A lone tryptophan lay in a strand of the Escherichia coli cold shock-like protein CspC, in a site where phenylalanines and a histidine formed an aromatic surface bordered by lysine-bearing loops. A nanobody against this site was varied by a few replacements at a time. Each design was made from the best one so far, termed the reference, and compared with it. All structures and changes in binding came from computation, and none was observed experimentally.

The target sequence was: AKIKGQVKWFNESKGFGFITPADGSKDVFVHFSAIQGNGFKTLAEGQNVEFEIQDGQKGPAAVNVTAI

The starting nanobody, which served as the first reference, was: QVQLQESGGGLVQAGGSLRLSCTTSGFTDGIRVDSWFRQAPGEEREFVGAIFDLDGSTDYADSVEGRFTISRDNAKNTFYLQMNSLKTEDTAVYYCARDEFEYRPDGEWEFTEVWGQGTQVTVSS

Computed backbone of the complex, before any changes:
């Protein structure tokens, strides 16, 4: 299910960062390839987002990230 | 601790090609992003491109898009920058870097950034 959160930081040059979920769960890794939307491939610090968490062997990562 | 070493720099004529290598050593099991940066005299270090280890996706600076390609050989612990159609404006010291994100059992992320020493690329007219 999609949850809400806020971008903690995002390195626009390298295309990665972290999202802090609004429900208080631990920070989630985000890569630019997970960002939805036409032409939108970056995130700004503090931006509100909706996303899903995909648990992997290397830790939780955001998928289907949408700016809101 | 991860260590990075660039090689393959040198002098090349404009229009030519050059391939840089970045050999990595050390043991890691995190999410890895391998990247290239460059710095010309009197300028700030500039992003060139990156490759993401989980899906192989790449991202490049506009100034090099279509001319430079990053690739990886995990068996050799090496990633590369293939530079084609070189211009005098590409003259710089090129640095490789690794960003690594390790998810710890306590739910915290550990972030490590490591840089190589740099290799000179000089493009003559």

Residues were numbered sequentially along each chain, without an antibody numbering scheme. At the outset, binder I31 and V33 in CDR1, F52 in CDR2, and F101 and W109 in CDR3 covered the aromatic surface. Binder D53 formed a salt bridge with target K58, while binder D99 and E113 both paired with target K14.

The first design combined L54->E in CDR2 with D99->H and E108->S in CDR3, and was predicted to impair binding severely. In the reference, L54 had rested against target K58, D99 had contacted target K14 and F16, and E108 had grazed target K26. The new complex could not be modelled reliably. Removing the negative charge that paired with target K14 was a plausible cause, although the three effects could not be separated.

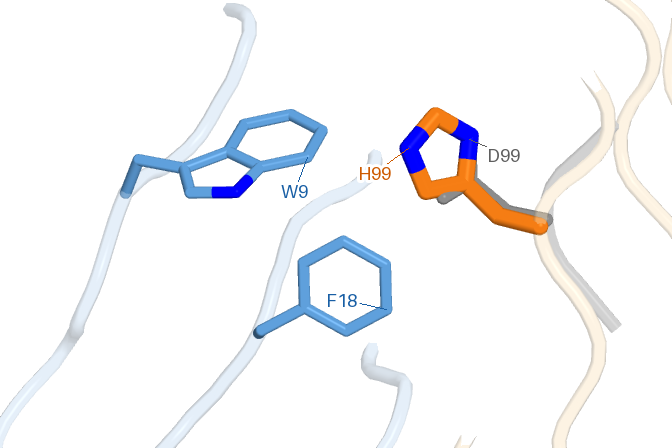
D99->H near target W9 and F18, with the old binder laid onto the new pose, the old side chain in gray, the new in orange and target residues in blue. Here and below, any dashes link polar atoms that lie close in one sampled model; the description keeps to bonds found in a majority of the models.

V33->I in CDR1, D53->E in CDR2 and F111->H in CDR3 together gave a predicted gain. The larger isoleucine retained valine's contact with target F16 and also reached target F29. Glutamate preserved the salt bridge to target K58, and neither residue at position 111 made a stable contact. Elsewhere, binder D59 gained a salt bridge with target K41. Fuller coverage of the aromatic surface may have contributed, and this design became the reference.

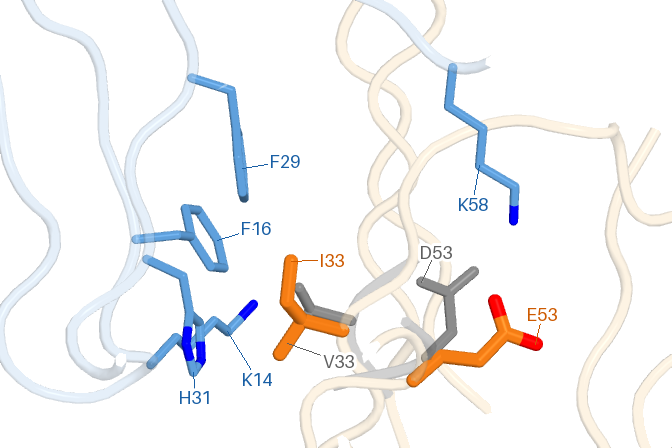
V33->I and D53->E with target F16, F29 and K58.

With G30->Y and I33->V in CDR1 and F52->L in CDR2, predicted binding was essentially unchanged. The backbone hydrogen bond from G30 to target K58 gave way to a glancing contact, and valine no longer reached target F29. Leucine, like the phenylalanine before it, met target F29 and H31. Other contacts rearranged, and a new hydrogen bond from binder Y103 to target K26 perhaps helped offset the losses. The reference was retained.

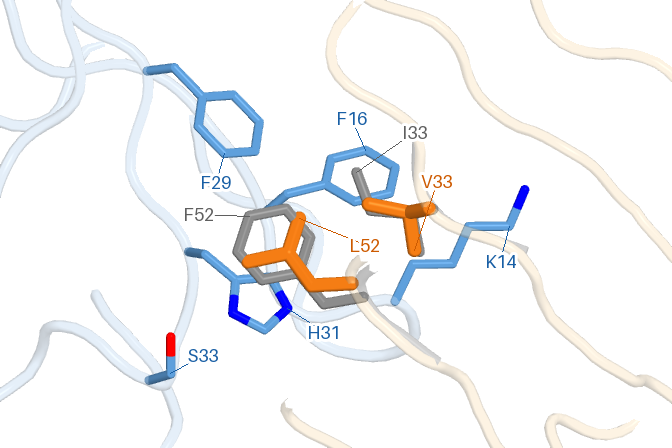
F52->L and I33->V with target F16, F29 and H31.

The CDR3 pair F101->L and E102->I was predicted to improve binding. Leucine kept the contacts with target F16, F18 and F29 but gave up target W9, suggesting that contact with the tryptophan was dispensable. Position 102 had no lasting contact before or after, while binder H111 now settled against target F16. The loop may have fitted better around the smaller side chain, but neither replacement could be credited alone. Both entered the reference.

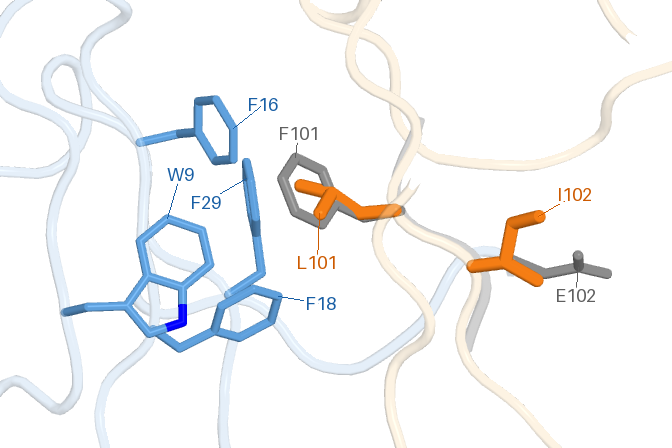
F101->L and E102->I with target W9, F16, F18 and F29.

D29->S in CDR1 and D106->N in CDR3 made no appreciable difference to predicted binding. Before and after, these positions only brushed target K58 and K26, respectively, so their negative charges probably contributed little. Binder E53 gained packing against target K58, and binder E108 lost a salt bridge to target K26. Neither replacement was kept.

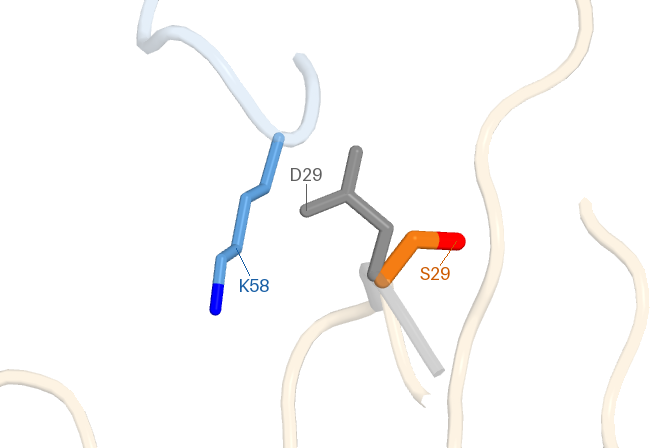
D29->S beside target K58.

A design carrying I31->E in CDR1 with Y103->M and W109->T in CDR3 showed a large predicted loss. I31 had lain against target F29 and K58, and Y103 against target G59 and P60. W109 had spanned target F18, D27, F29, G59 and P60, with a hydrogen bond to the backbone of that aspartate. No dependable pose emerged, and the design was discarded. Threonine probably could not replace the broad indole ring, and a carboxylate would be poorly suited to lie against a phenylalanine.

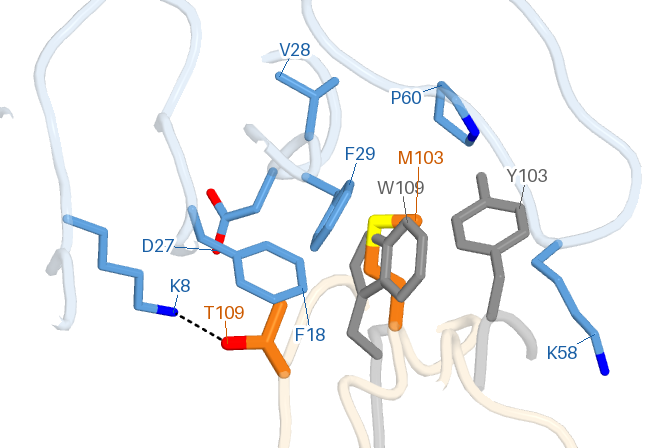
W109->T and Y103->M with target F18, D27, F29 and P60.

R104->H, D106->N and T112->Y, all in CDR3, left predicted binding about level. Positions 104 and 112 did not engage the target consistently in either form, and position 106 stayed at the fringe of target K26. Binder D59 picked up target F40, while the salt bridge between binder E108 and target K26 disappeared. The reference stood.

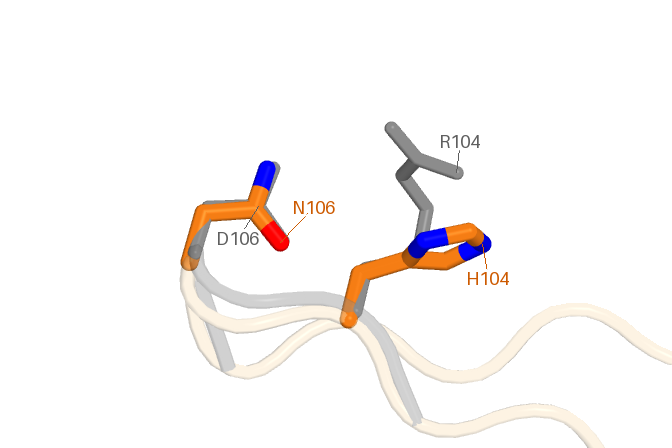
D106->N and R104->H, with no target residue near enough to be drawn.

Combining I31->V and I33->W in CDR1 with F52->I in CDR2 was predicted to impair binding greatly. The tryptophan reached target F16, F29 and H31 and formed a hydrogen bond to the backbone of target K14. However, the smaller residues at positions 31 and 52 both lost target F29, and binder F47 and D59 lost target K14 and F32, respectively. The bulky ring may have made its contacts at its neighbours' expense. The design was set aside.

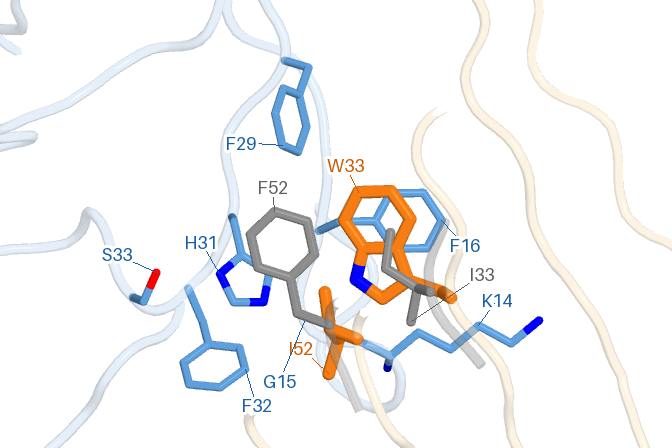
I33->W and F52->I with target K14, F16, F29 and H31.

F52->L in CDR2, joined by L101->I and H111->Y in CDR3, produced a predicted loss. L52 held target H31 but not F29, and binder D55 lost its hydrogen bond to target S33. I101 kept the same partners as leucine, and Y111 added target W9 to the existing contact with target F16. Reaching the tryptophan was apparently not enough to compensate for a poorer fit elsewhere, and the reference was unchanged.

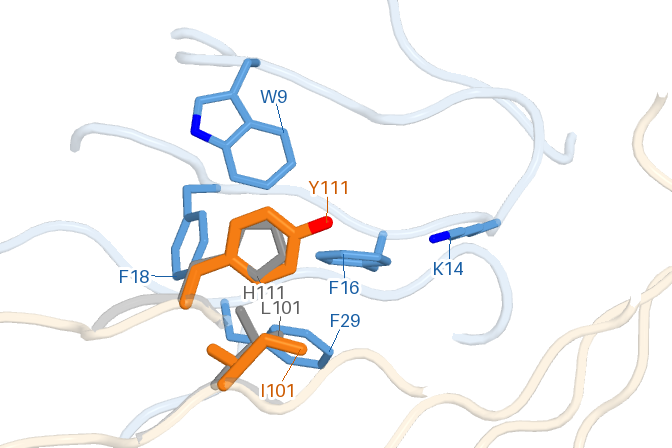
L101->I and H111->Y with target W9, F16, F18 and F29.

The reversions I33->V in CDR1 and L101->F in CDR3, together with H111->E in CDR3, were predicted to impair binding. Valine lost target F29, phenylalanine regained target W9, and position 111 shifted from target F16 to F18. Placing a carboxylate against an aromatic ring may have been unfavorable, although undoing parts of two earlier gains offered another explanation. None of these replacements was carried forward.

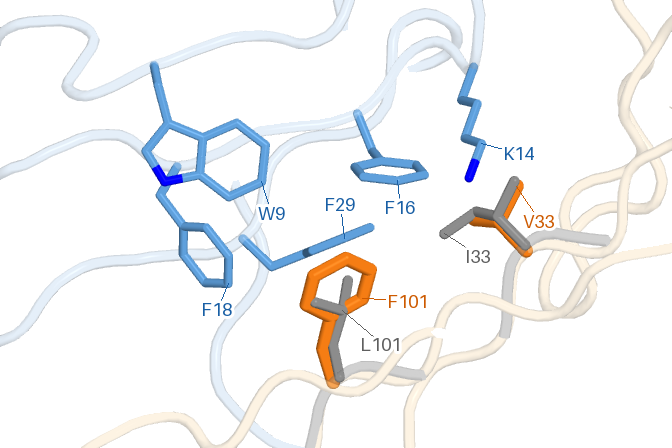
L101->F and I33->V with target W9, F16, F18 and F29.

For F52->S in CDR2 and W109->R in CDR3, the predicted loss was large. F52 had covered target F29 and H31, and W109 had extended from target F18 and F29 to the loop at target G59 and P60. The altered nanobody could not be placed with confidence and was dropped. Exchanging two aromatic rings for a small polar group and a charged one probably removed much of the hydrophobic packing.

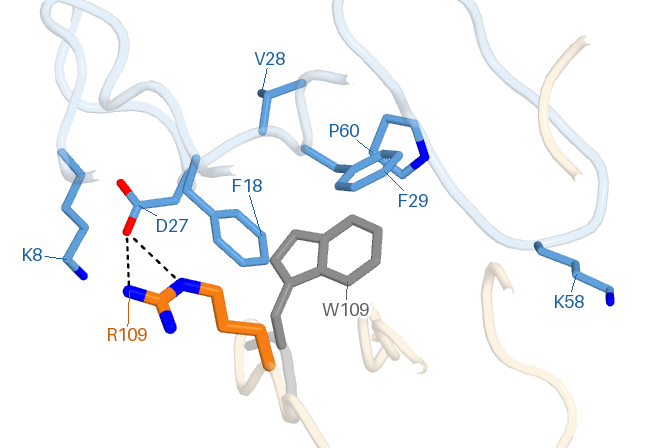
W109->R with target F18, D27, F29 and P60.

R104->H and D106->N, this time without a replacement at position 112, were neutral for predicted binding. Within CDR3, position 104 still lacked a stable partner and position 106 still only skimmed target K26. Both seemed tolerant because they lay outside the main contact area. The reference remained in place.

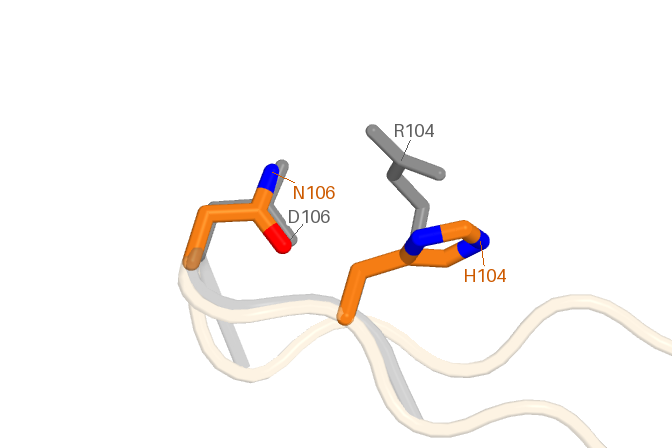
The replacements D106->N and R104->H, with no target residue within drawing range.

T28->S and R32->L in CDR1, with T112->Y in CDR3, yielded a slight predicted gain. R32 had held a positive charge near target K58, whereas leucine was uncharged and made no persistent contact. Positions 28 and 112 had no regular partners before or after. Relief of charge repulsion was therefore the likeliest explanation, although it was not tested alone. Binder I33 lost its contact with target F29. This design became the reference.

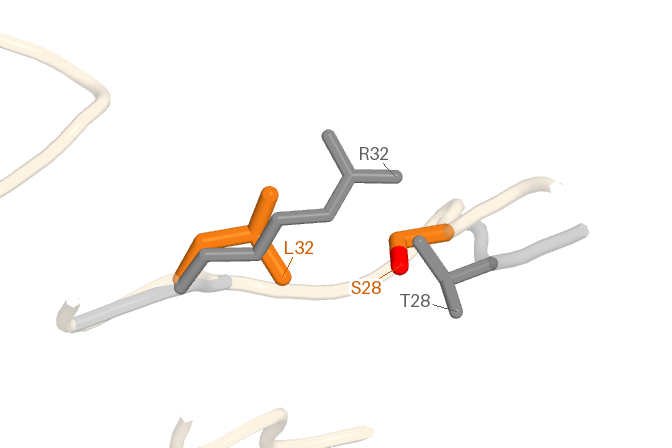
R32->L and T28->S, with no target residue close enough to appear.

A design with D29->S in CDR1, F52->L in CDR2 and L101->I in CDR3 was predicted to impair binding slightly. Position 29 remained marginal to target K58, and I101 still met target F16, F18 and F29. Position 52 lost target F29 as binder I33 regained it, and the hydrogen bond from binder D55 to target S33 was absent. These contacts did not single out a cause, and the reference was kept.

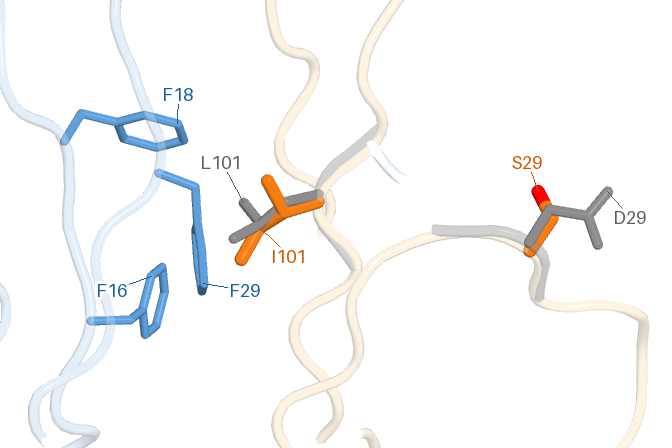
L101->I and D29->S with target F16, F18 and F29.

S57->N and D59->Q in CDR2, combined with D99->Q in CDR3, led to a large predicted loss. N57 settled against target S33, and Q59 kept target F32 while adding packing and a hydrogen bond to the backbone at target K41. Q99 still touched target K14 and F16 but could not form the salt bridge, and binder framework residues F37 and F47 also lost that lysine. Disruption around target K14 probably outweighed the added contacts. The design was not adopted.

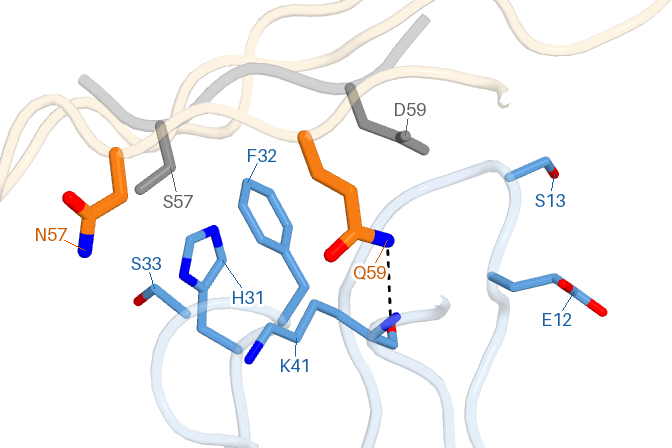
D59->Q and S57->N with target H31, F32, S33 and K41.

The CDR3 replacements G107->D and E113->D were predicted to impair binding. D107 lay against target K26, which glycine had scarcely reached, but binder E108 lost its salt bridge to that lysine. D113 kept the charge of glutamate yet no longer paired with target K14, presumably because it was one methylene shorter. Reach thus appeared to matter as well as charge, and the reference stood.

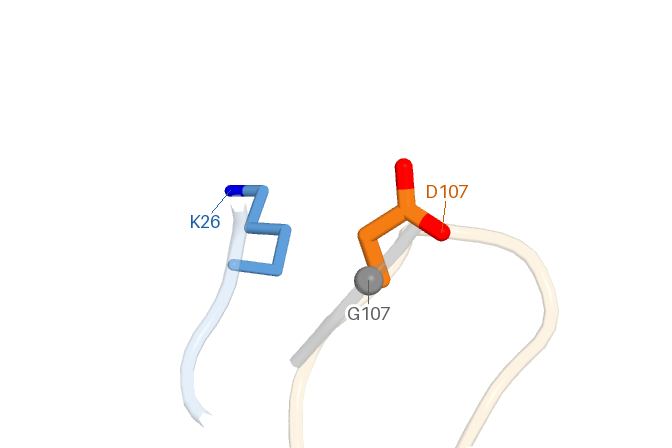
G107->D beside target K26.

D29->S in CDR1 and F52->L in CDR2 left predicted binding much as it was, and were not retained. S29 grazed target K58, while L52 kept target H31 but lost F29. Binder I33 again took up target F29, and binder D55 lost its hydrogen bond to target S33. The earlier design with this pair plus L101->I had shown a slight predicted loss, which pointed to a small cost from isoleucine. Its branching near the backbone may have fitted less well, although its partners were the same as leucine's.

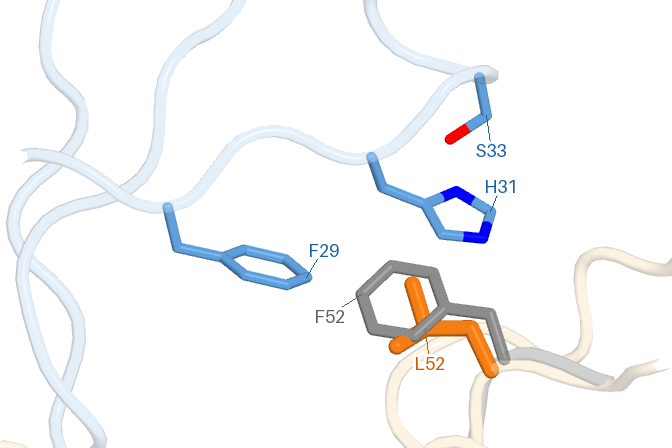
F52->L with target F29, H31 and S33.

The best design overall carried T28->S, R32->L, V33->I, D53->E, F101->L, E102->I, F111->H and T112->Y. It showed a large predicted gain over the starting nanobody, and its interface was modelled with confidence.

Its sequence was: QVQLQESGGGLVQAGGSLRLSCTTSGFSDGILIDSWFRQAPGEEREFVGAIFELDGSTDYADSVEGRFTISRDNAKNTFYLQMNSLKTEDTAVYYCARDELIYRPDGEWEHYEVWGQGTQVTVSS

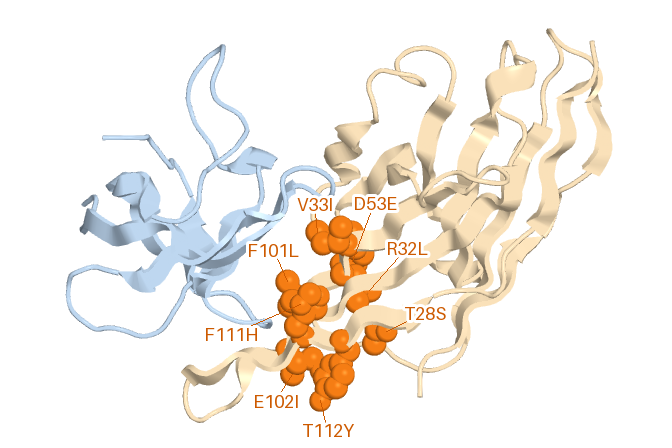
The whole final complex, with the target in pale blue, the binder in pale orange and the side chains that differ from the start as orange spheres.

Taken together, the predictions favored a hydrophobic cover over target F16, F18, F29 and H31. On the binder, this meant medium-sized aliphatic residues at I31, I33 and L101, phenylalanine at position 52, where leucine was tolerated, and tryptophan at position 109. Binder H111 rested on target F16, and binder Y103 extended the cover to target G59 and P60. Contact with target W9 brought no evident advantage.

Around this core, the predictions favored acidic side chains long enough to reach the target's lysines, above all binder D99 and E113 at target K14, with binder F37 and F47 packed alongside. Near target K58, they favored an acid at binder position 53 and, more tentatively, no positive charge at position 32. Binder positions 29, 104, 106 and 112 accepted the replacements tried. The changes to avoid, each inferred from designs with several replacements, were removing W109, neutralizing D99, shortening E113, crowding position 33 with tryptophan, and placing charged or small polar side chains against the aromatic surface.